# Editing a nanobody against a Streptomyces M91 metallopeptidase

The target is an M91 family zinc metallopeptidase from Streptomyces: MGNARTLRISVGLAVLTTLSSVGLITGTAPSAQALISVSPQASSAFGKCMKNYRAEDESGDPLNIVRYLEFNPHNVKIVLNNGAPQDPGDSFTRPADDDWADAQNGSGTDSVIAWNSTDTRPMSDGPRRDPCAQLYHEMAHALDMARGTLNLHWCRGAPRIQTDEVVAVFAENAYRSYRNLPTRTAYGTESGPAKLPDSVDDC

The starting nanobody, numbered sequentially along its chain, is: QVQLVESGGGLVQAEGSLRLSCLVSGDPDDMNDIGWYRQAPGKQREFVARIINDDRKFYADSVRGRFTISKDNSKKTLYLQMGSLQPEDTAVYYCRLLDWRAYWGQGTQVTVSS

Predicted starting complex, target first:
């Protein structure tokens, strides 16, 4: 309804036409810091991932997710959810005000990422977790929430996986490929791993 | 549990000043994303000012140059210094902390008379 139009054409119409690439560059702080707030306990691990994402040539943010979060008026807060060695935490993203409607209807909303910054556990049918790849996955959710484009329907080409998770795993895989990490071919479900579709467009 | 309590609102004449405070209690993980919002009668709640981490401050265009946000982590208190107040600044002012979720205060009324 509004976020995709705003981000691609209308928000930046005057800025994009006159300052499209320059506006993006000049709109960031000198260190290219995202407008992402982070708890103190996550700050060091987040900084390591951000060095990867925000390399000056922008190669570490292959889908521009971090850059788009900086343009979007909705904020993202990262909190640490490492848990304990015998009971490690999971990473997930939620709307900050529990406003799942605004996450889906084009209005957009702020989000909170709970992030396990040390998670290297194997996945059930995939490669070992990587904390920065996982954070990029969660940032894809946060971007959909910020745009109001979160899609919780089952993916038509992969009917045991919700579309938002297909989108996020494809974002994660773009980062994994750029970093020469093994990519995911499946997504874990309650009934076992489900094969990813060939493309997000198959949803 | 995390609670936010605003204070410092009241009636003030145009061009006057007020200082709002927001006391954060309970055990939030941090105060690294905390700010002020306001809602005038019959209008949607709108952003006023936000401080991220300890140093990045953001302001709505309507208040930039007139309002200053600050915080004191040791007192767990967020402040909004409001100067050059206008009748259009009349609203209920809310404190908001973004932590594991958004936490909101009950609000404090600011009324600017002409």
């Amino acid at each position: 309804m509004g976020n995709a139009r705003t981000l691609r054409i209308s928000v930046g119409l005057a800025v994009l036409t006159t300052l499209s690439s320059v506006g993006l560059i000049t709109g960031t702080a000198p260190s290219a810091q995202a407008l992402i707030s982070v708890s103190p306990q996550a700050s060091s691990a987040f900084g390591k991932c951000m060095k990867n994402y925000r390399a000056e040539d922008e190669s570490g943010d292959p889908l521009n997710i971090v850059r788009y979060l900086e343009f979007n008026p909705h904020n993202v807060k990262i909190v640490l959810n490492n848990g304990a060695p015998q009971d490690p935490g999971d990473s997930f993203t939620r709307p900050a005000d529990d406003d799942w409607a605004d996450a889906q209807n084009g209005s957009g909303t702020d989000s909170v990422i709970a992030w396990n910054s040390t998670d290297t556990r194997p996945m059930s049918d995939g490669p070992r977790r990587d904390p920065c790849a996982q954070l990029y996955h969660e940032m894809a959710h946060a971007l959909d929430m910020a745009r109001g484009t979160l899609n919780l329907h089952w993916c038509r080409g992969a009917p045991r996986i919700q579309t938002d998770e297909v989108v996020a795993v494809f974002a994660e895989n773009a980062y994994r490929s750029y970093r020469n990490l093994p990519t995911r071919t499946a997504y874990g479900t309650e009934s076992g791993p489900a094969k990813l579709p060939d493309s997000v467009d198959d949803c | 549990q995390v609670q936010l309590v605003e204070s410092g609102g009241g009636l003030v004449q145009a061009e006057g000043s007020l200082r709002l405070s927001c006391l954060v209690s309970g055990d939030p993980d941090d105060m690294n994303d905390i700010g002020w919002y306001r809602q005038a009668p019959g209008k949607q709640r709108e952003f006023v000012a936000r401080i991220i981490n300890d140093d990045r401050k953001f302001y709505a265009d309507s208040v930039r140059g007139r309002f200053t946000i600050s915080k004191d982590n040791s007192k767990k208190t967020l402040y909004l210094q409001m100067g050059s107040l206008q009748p259009e600044d009349t609203a209920v002012y809310y404190c908001r902390l973004l932590d594991w979720r958004a936490y909101w205060g009950q609000g404090t009324q600011v009324t600017v008379s002409s």

All structures and binding effects here are predictions from computer-built interfaces, not measurements.

## CDR2 and the base of CDR3

Does changing the nanobody's Ile52 to Phe damage the interface? Yes, predicted binding suffers badly. In the parent, the best design so far, this CDR2 isoleucine rests against Ser37 on a target strand. With phenylalanine, the nanobody has no dependable modelled placement. A broad, rigid ring may not fit where the compact branched side chain sits, and Ile52 stays.

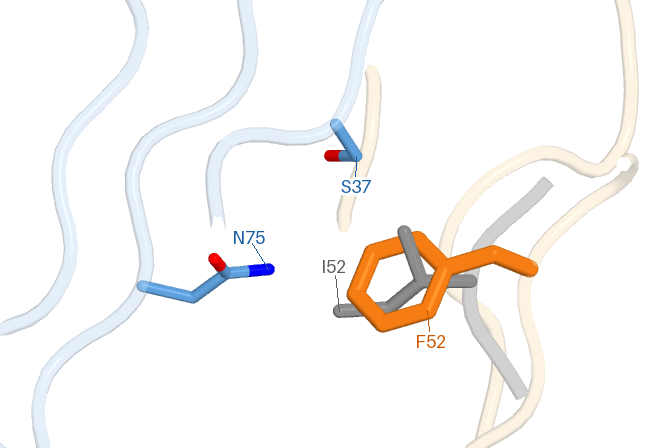
Ile52 to Phe, overlaid on the parent's pose near target Ser37 and Asn75, with the old side chain gray, the new one orange and target residues blue. Dashes in these pictures mark polar contacts in a single prediction; the text follows the consensus of the predictions, so the two can differ.

What is Arg96 to Gln likely to do to binding? It is expected to diminish it a great deal. Arg96, in CDR3, forms salt bridges with the target's loop residues Asp97 and Asp110. Glutamine can hydrogen-bond but has no positive charge to offer these acids, which plausibly explains why the candidate finds no convincing position on the target.

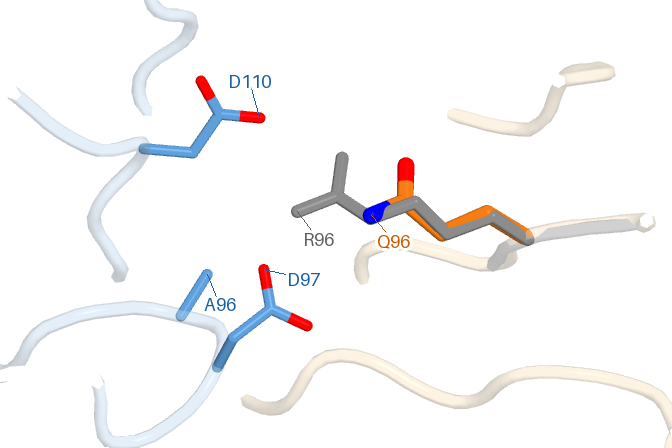
Arg96 to Gln, overlaid on the parent's pose beside target Ala96, Asp97 and Asp110.

Does Asn53 to Phe help or harm? It harms predicted binding severely. The parent's CDR2 asparagine only grazes the target's Ser37 and Val38, so there is little contact to lose. The candidate's binding arrangement is nonetheless uncertain, suggesting that the trouble lies in the added aromatic bulk.

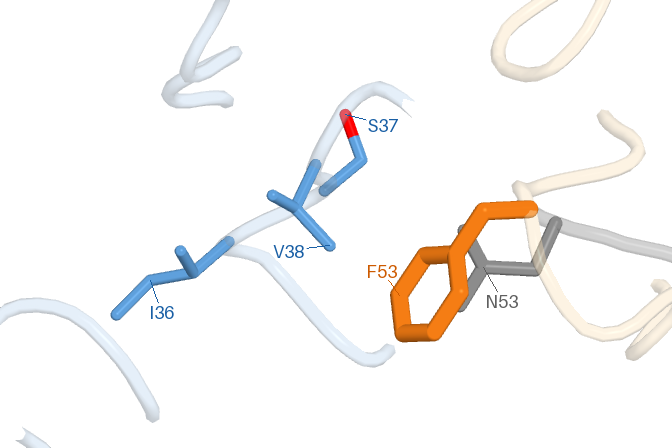
Asn53 to Phe, with target Ile36, Ser37 and Val38.

Does Arg50 to Phe leave binding unchanged? No, predicted binding falls sharply. Arg50 in CDR2 lies against the target's Asn75, a polar partner suited to arginine's long, flexible, hydrogen-bonding side chain. Phenylalanine has neither that reach nor that polarity, a possible reason why no reliable complex emerges. The starting design is still the parent.

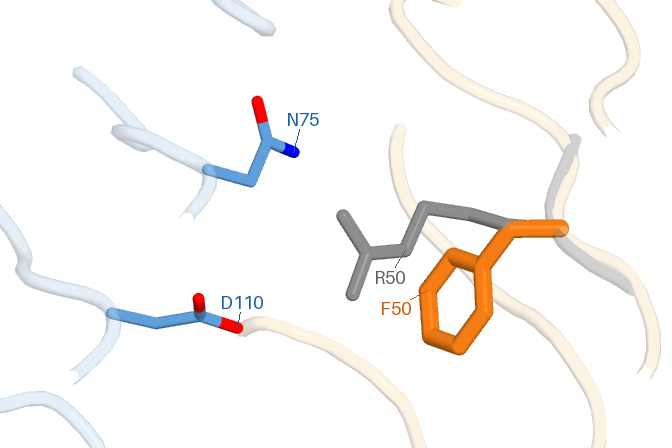
Arg50 to Phe, overlaid on the parent's pose near target Asn75 and Asp110.

## The CDR3 loop and the CDR2 flank

Does Ala102 to Ser hurt the interface? No, it is expected to benefit binding. In CDR3, Ala102 touches the target's Ala96 and makes a backbone-to-backbone hydrogen bond with it. Serine keeps that bond and adds one to the target's Asp97, although the nanobody's Leu98 loses touch with target Val112. A small hydroxyl seems well matched to this acidic loop, and the candidate becomes the parent.

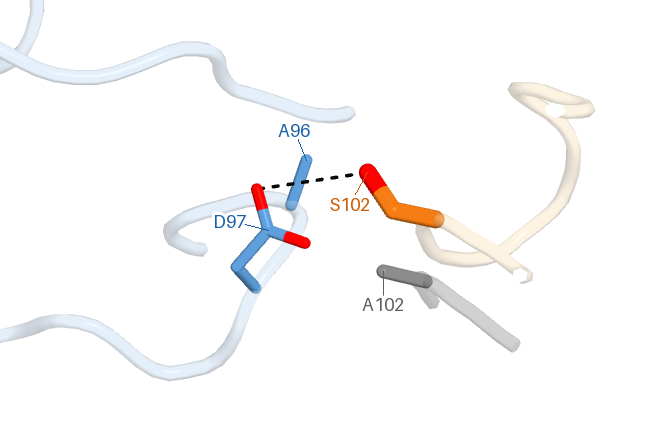
Ala102 to Ser, with target Ala96 and Asp97.

How is Arg56 to Thr likely to affect binding? It is predicted to weaken it greatly. This CDR2 arginine only brushes the target's Leu35, yet with threonine the model cannot place the nanobody with any certainty. So faint a contact does not explain so large a loss, and Arg56 stays.

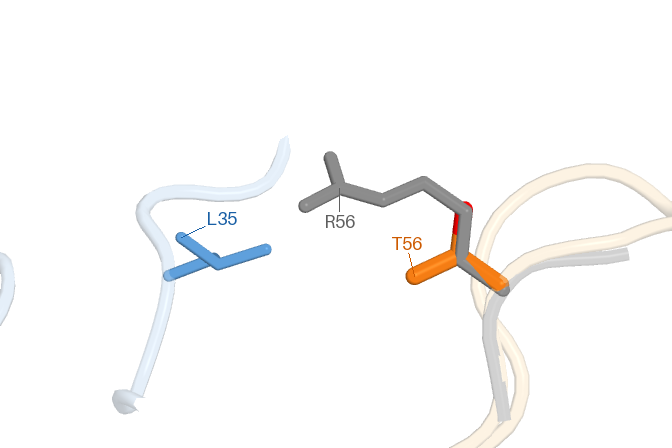
Arg56 to Thr, overlaid on the parent's pose near target Leu35.

Do Arg50 to Ala and Tyr59 to Asn, made together, help or harm? They do heavy harm to predicted binding. In the current parent, Arg50 both touches and hydrogen-bonds to the target's Asn75, while Tyr59, also in CDR2, has no consistent partner. The candidate has no trustworthy pose. Losing the arginine would fit the earlier phenylalanine result, but the two edits cannot be separated here.

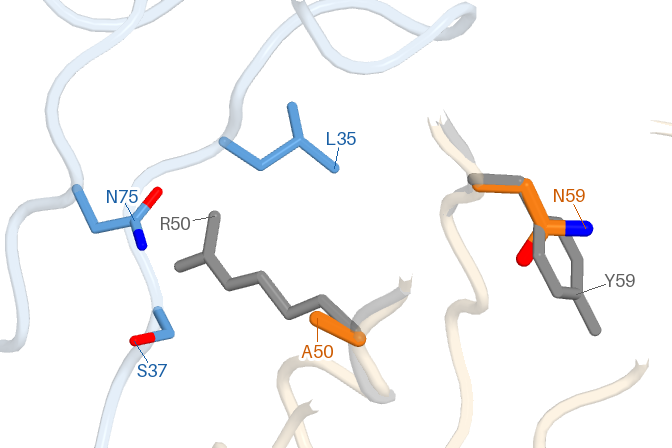
Arg50 to Ala and Tyr59 to Asn, overlaid on the parent's pose near target Leu35, Ser37 and Asn75.

Is binding the same after Asp99 to Gly? No, it is predicted to drop steeply. Asp99 in CDR3 makes a salt bridge with the target's Lys77, and the glycine candidate lacks a well-defined docking position. Glycine removes the whole side chain and frees the backbone, so a looser or emptier loop could be the cause. This edit alone does not show that the charge is needed.

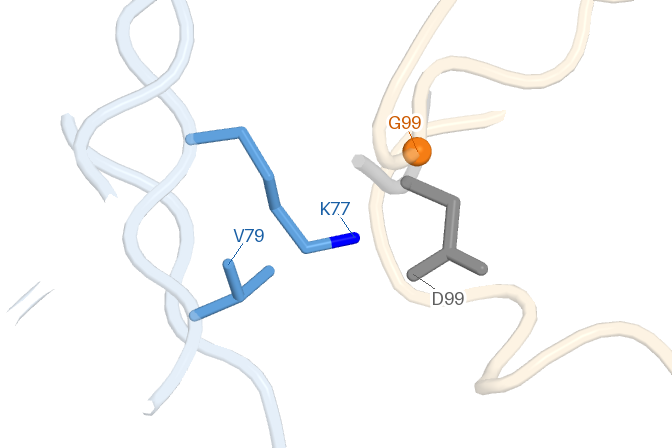
Asp99 to Gly, with target Lys77 and Val79.

Does combining Tyr59 to His with Arg101 to Pro damage the interface? Yes, modelled binding suffers greatly. In this parent, Tyr59 makes no lasting contact, and Arg101 in CDR3 only skims the target's Ala96 and Val112. The candidate's placement is unresolved. Proline could distort the backbone between Trp100 and Ser102, which both hydrogen-bond to the target, though the histidine may share the blame.

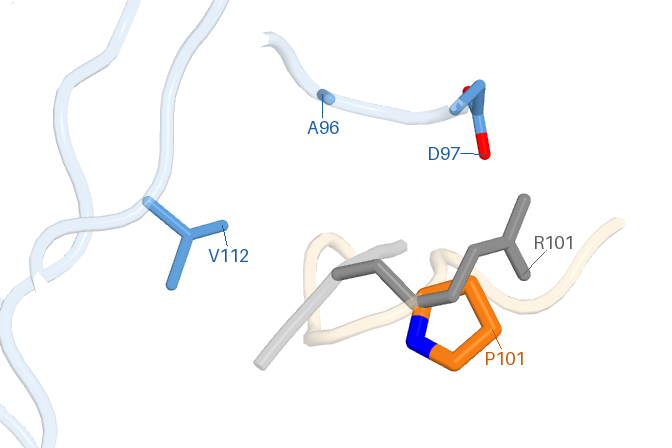
Arg101 to Pro, with target Ala96, Asp97 and Val112.

## Side chains along the target's strands

What should we expect from Ile52 to His? Much weaker predicted binding. The isoleucine's contact with target Ser37 gives way to a complex that cannot be modelled with confidence. Histidine is smaller and more polar than phenylalanine but fares badly too, which suggests that a flat ring is the wrong shape for this spot.

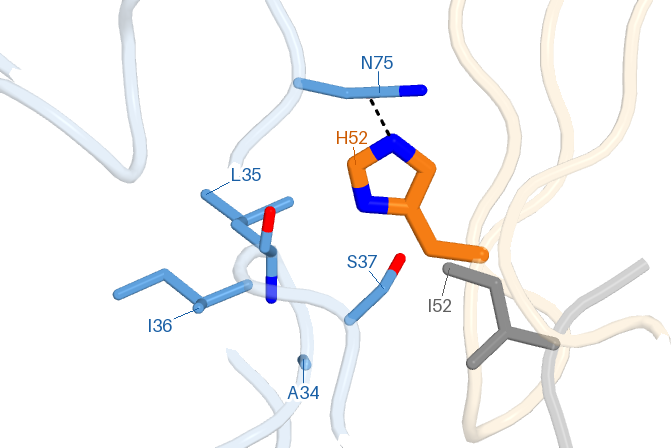
Ile52 to His, with target Leu35, Ile36, Ser37 and Asn75.

Is the pairing of Leu98 to Ile and Ser102 to Gln helpful or harmful? Very harmful, by prediction. The parent's Leu98 lies against the target's Lys77 and hydrogen-bonds to it through the backbone, while Ser102 bonds to target Ala96 and Asp97. The candidate settles into no clear pose. Isoleucine branches closer to the backbone and glutamine is much longer than serine, so either could upset the fit of CDR3.

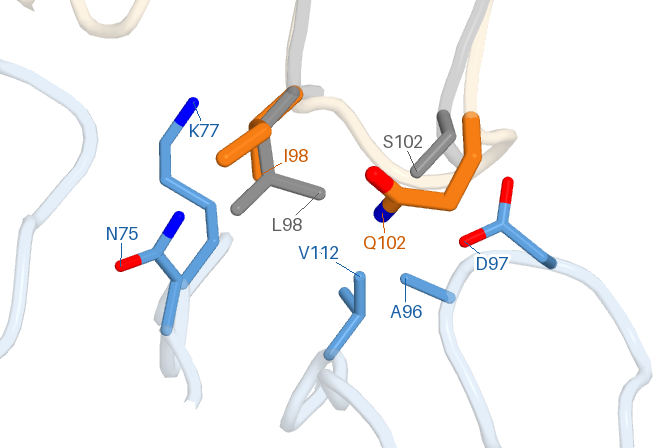
Leu98 to Ile and Ser102 to Gln, overlaid on the parent's pose near target Lys77, Ala96 and Asp97.

Does Trp100 to Phe leave binding as it is? No, computed binding goes far down. This CDR3 tryptophan spreads across the target's Val79, Asn81 and Ala114, with a backbone hydrogen bond to Arg94. Phenylalanine remains aromatic but yields no secure placement. Its single ring probably covers too little of the surface, so the parent keeps Trp100.

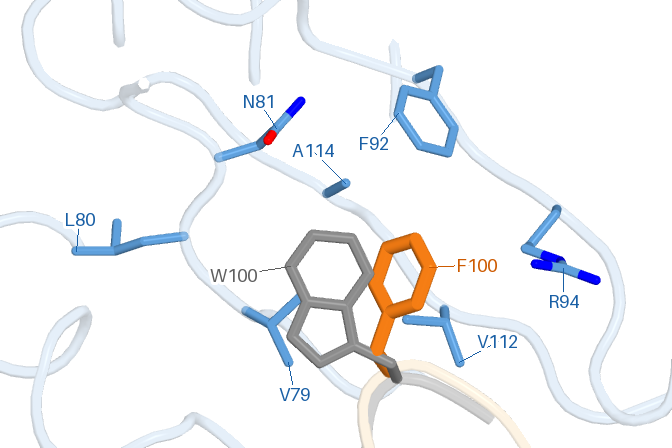
Trp100 to Phe, with target Val79, Asn81, Arg94 and Ala114.

Is Asn53 to Thr bad for the interface? No, predicted binding improves. Where asparagine hardly reaches the target's Val38, threonine hydrogen-bonds to that residue's backbone. The nanobody's Tyr59 also gains a backbone hydrogen bond to target Ser31. Set beside the phenylalanine result, this suggests that a compact side chain suits position 53, with the hydroxyl a possible bonus. The candidate takes over as the parent.

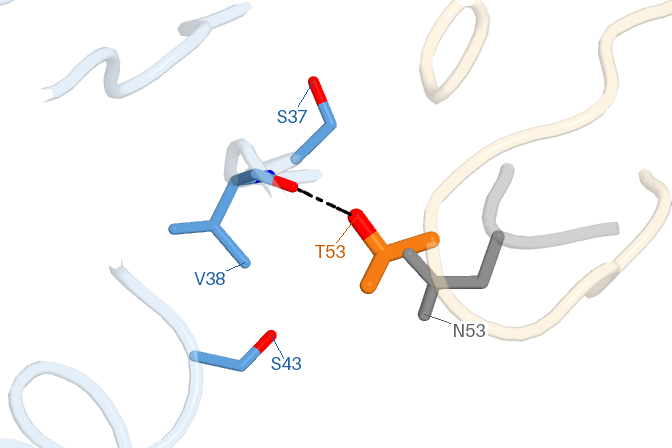
Asn53 to Thr, with target Ser37, Val38 and Ser43.

## Around the target's Asp98 and Leu35

What is Arg101 to Val likely to do to binding? It is expected to diminish it. In the new parent, Arg101 forms a salt bridge with the target's Asp98, whereas the short, neutral valine makes only glancing contact with target Arg94 and Ala96. Elsewhere, the nanobody loses the hydrogen bonds from Arg50 to the Leu35 backbone and from Tyr59 to Ser31. The missing charge pair is a plausible cause, and the arginine stays.

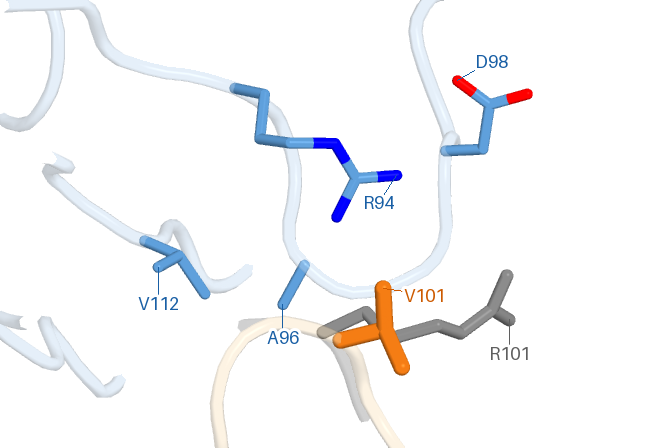
Arg101 to Val, with target Arg94, Ala96, Asp98 and Val112.

Does Phe58 to Asn help or harm? It harms predicted binding. The CDR2 phenylalanine leans on the target's Leu35, a natural hydrophobic pairing. Asparagine touches target Gln33 instead, and the bond between the nanobody's Tyr59 and target Ser31 disappears. A small polar amide seems a poor substitute for that nonpolar surface.

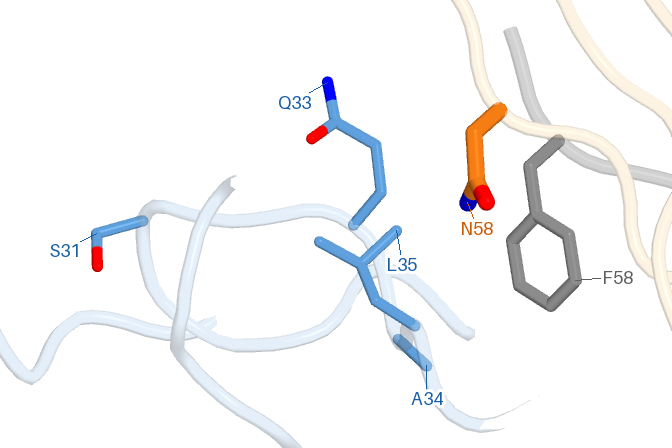
Phe58 to Asn, with target Ser31, Gln33, Ala34 and Leu35.

Does binding stay unchanged when Asp54 to Glu accompanies Phe58 to Asn? No, it is predicted to fall a long way below the parent's. Asp54 in CDR2 has no regular target contact, Phe58 meets target Leu35, and with both replaced the pose is in doubt. The asparagine alone costs less, so glutamate appears to add to the damage, for reasons the contacts do not reveal. Neither edit is kept.

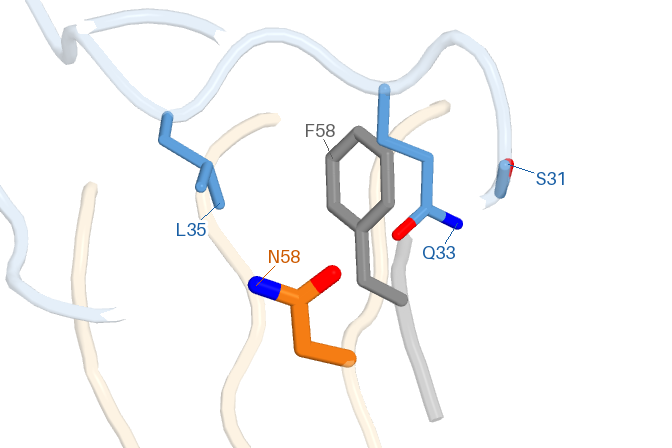
Phe58 to Asn, with target Ser31, Gln33 and Leu35.

## Facing the target's Val38, Val79 and Gln33

Do Thr53 to Ala and Asp99 to Tyr together damage the interface? No, they are predicted to benefit binding, and the candidate becomes the parent. Alanine gives up threonine's hydrogen bond to the target's Val38 backbone and has no stable contact of its own. Tyrosine trades the salt bridge with target Lys77 for contact with Val79, a nonpolar residue that suits an aromatic ring.

CDR1 gains hydrogen bonds from the Asp29 backbone to target Gln41 and from Asp30 to target Ser39. Meanwhile, the nanobody's Asn32 loses its bond to the Val38 backbone, and Arg50 and Ile52 lose their contacts with target Leu35. Neither edit can take the credit alone, but the Thr53 hydrogen bond and the Asp99 charge both look dispensable in this combination.

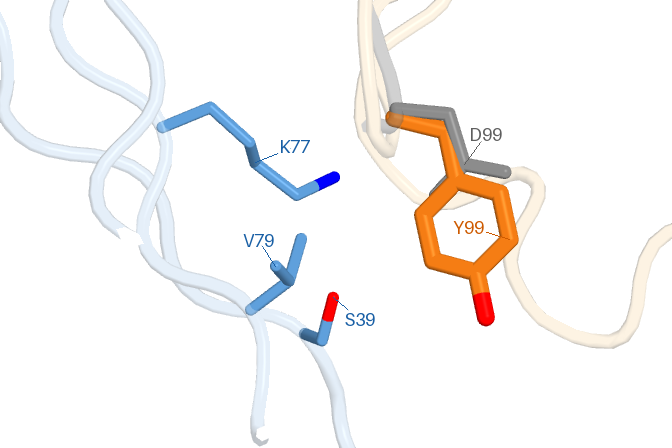
Asp99 to Tyr, with target Ser39, Lys77 and Val79.

What is the likely effect of Phe58 to Leu? Next to nothing, by prediction. In this parent, Phe58 sits against the target's Ala32 and Gln33. Leucine meets target Leu35 instead, and the nanobody's Tyr37 picks up a hydrogen bond to target Asn75. Given the loss with asparagine, hydrophobic character seems to matter more here than aromaticity. With no clear gain, Phe58 stays.

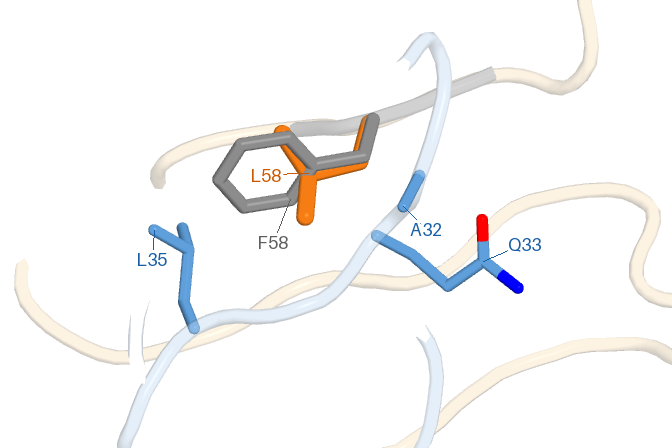
Phe58 to Leu, with target Ala32, Gln33 and Leu35.

## What this target wants

The best design overall differs from the start by Asn53 to Ala, Asp99 to Tyr and Ala102 to Ser. It has a confidently modelled interface and far better predicted binding than the starting nanobody.

Its sequence is: QVQLVESGGGLVQAEGSLRLSCLVSGDPDDMNDIGWYRQAPGKQREFVARIIADDRKFYADSVRGRFTISKDNSKKTLYLQMGSLQPEDTAVYYCRLLYWRSYWGQGTQVTVSS

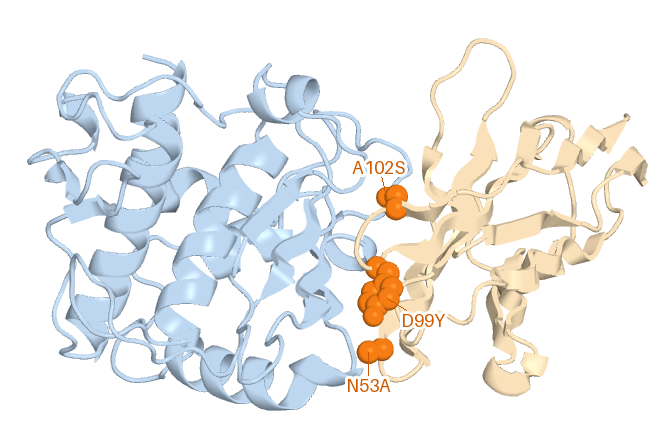
The final complex, with the target pale blue, the nanobody pale orange and the side chains that differ from the start as orange spheres.

The predictions favor a CDR3 that combines charge pairing with broad aromatic contact. Arg96 meets the target's Asp97 and Asp110, Arg101 meets Asp98, and a small hydroxyl at position 102 bonds to Asp97. Trp100 covers the target's Val79, Asn81 and Ala114, with Leu98 against Lys77. Tyrosine at 99 fits beside target Val79, though it was only tried together with Ala53.

In CDR2, the predictions favor arginine at 50 for the target's Asn75, isoleucine at 52 for Ser37, a small residue at 53, and a hydrophobic phenylalanine or leucine at 58. Arg56 also seems worth keeping despite its minimal contact. In CDR1, Asp30 pairs with target Lys77 and Asp33 bonds to target Ser37, but no edit tests either.

The modelled outcomes argue against rings at nanobody positions 50, 52 and 53, glycine at 99, a smaller ring at 100, a small polar residue at 58, and giving up the positive charge at 96 or 101.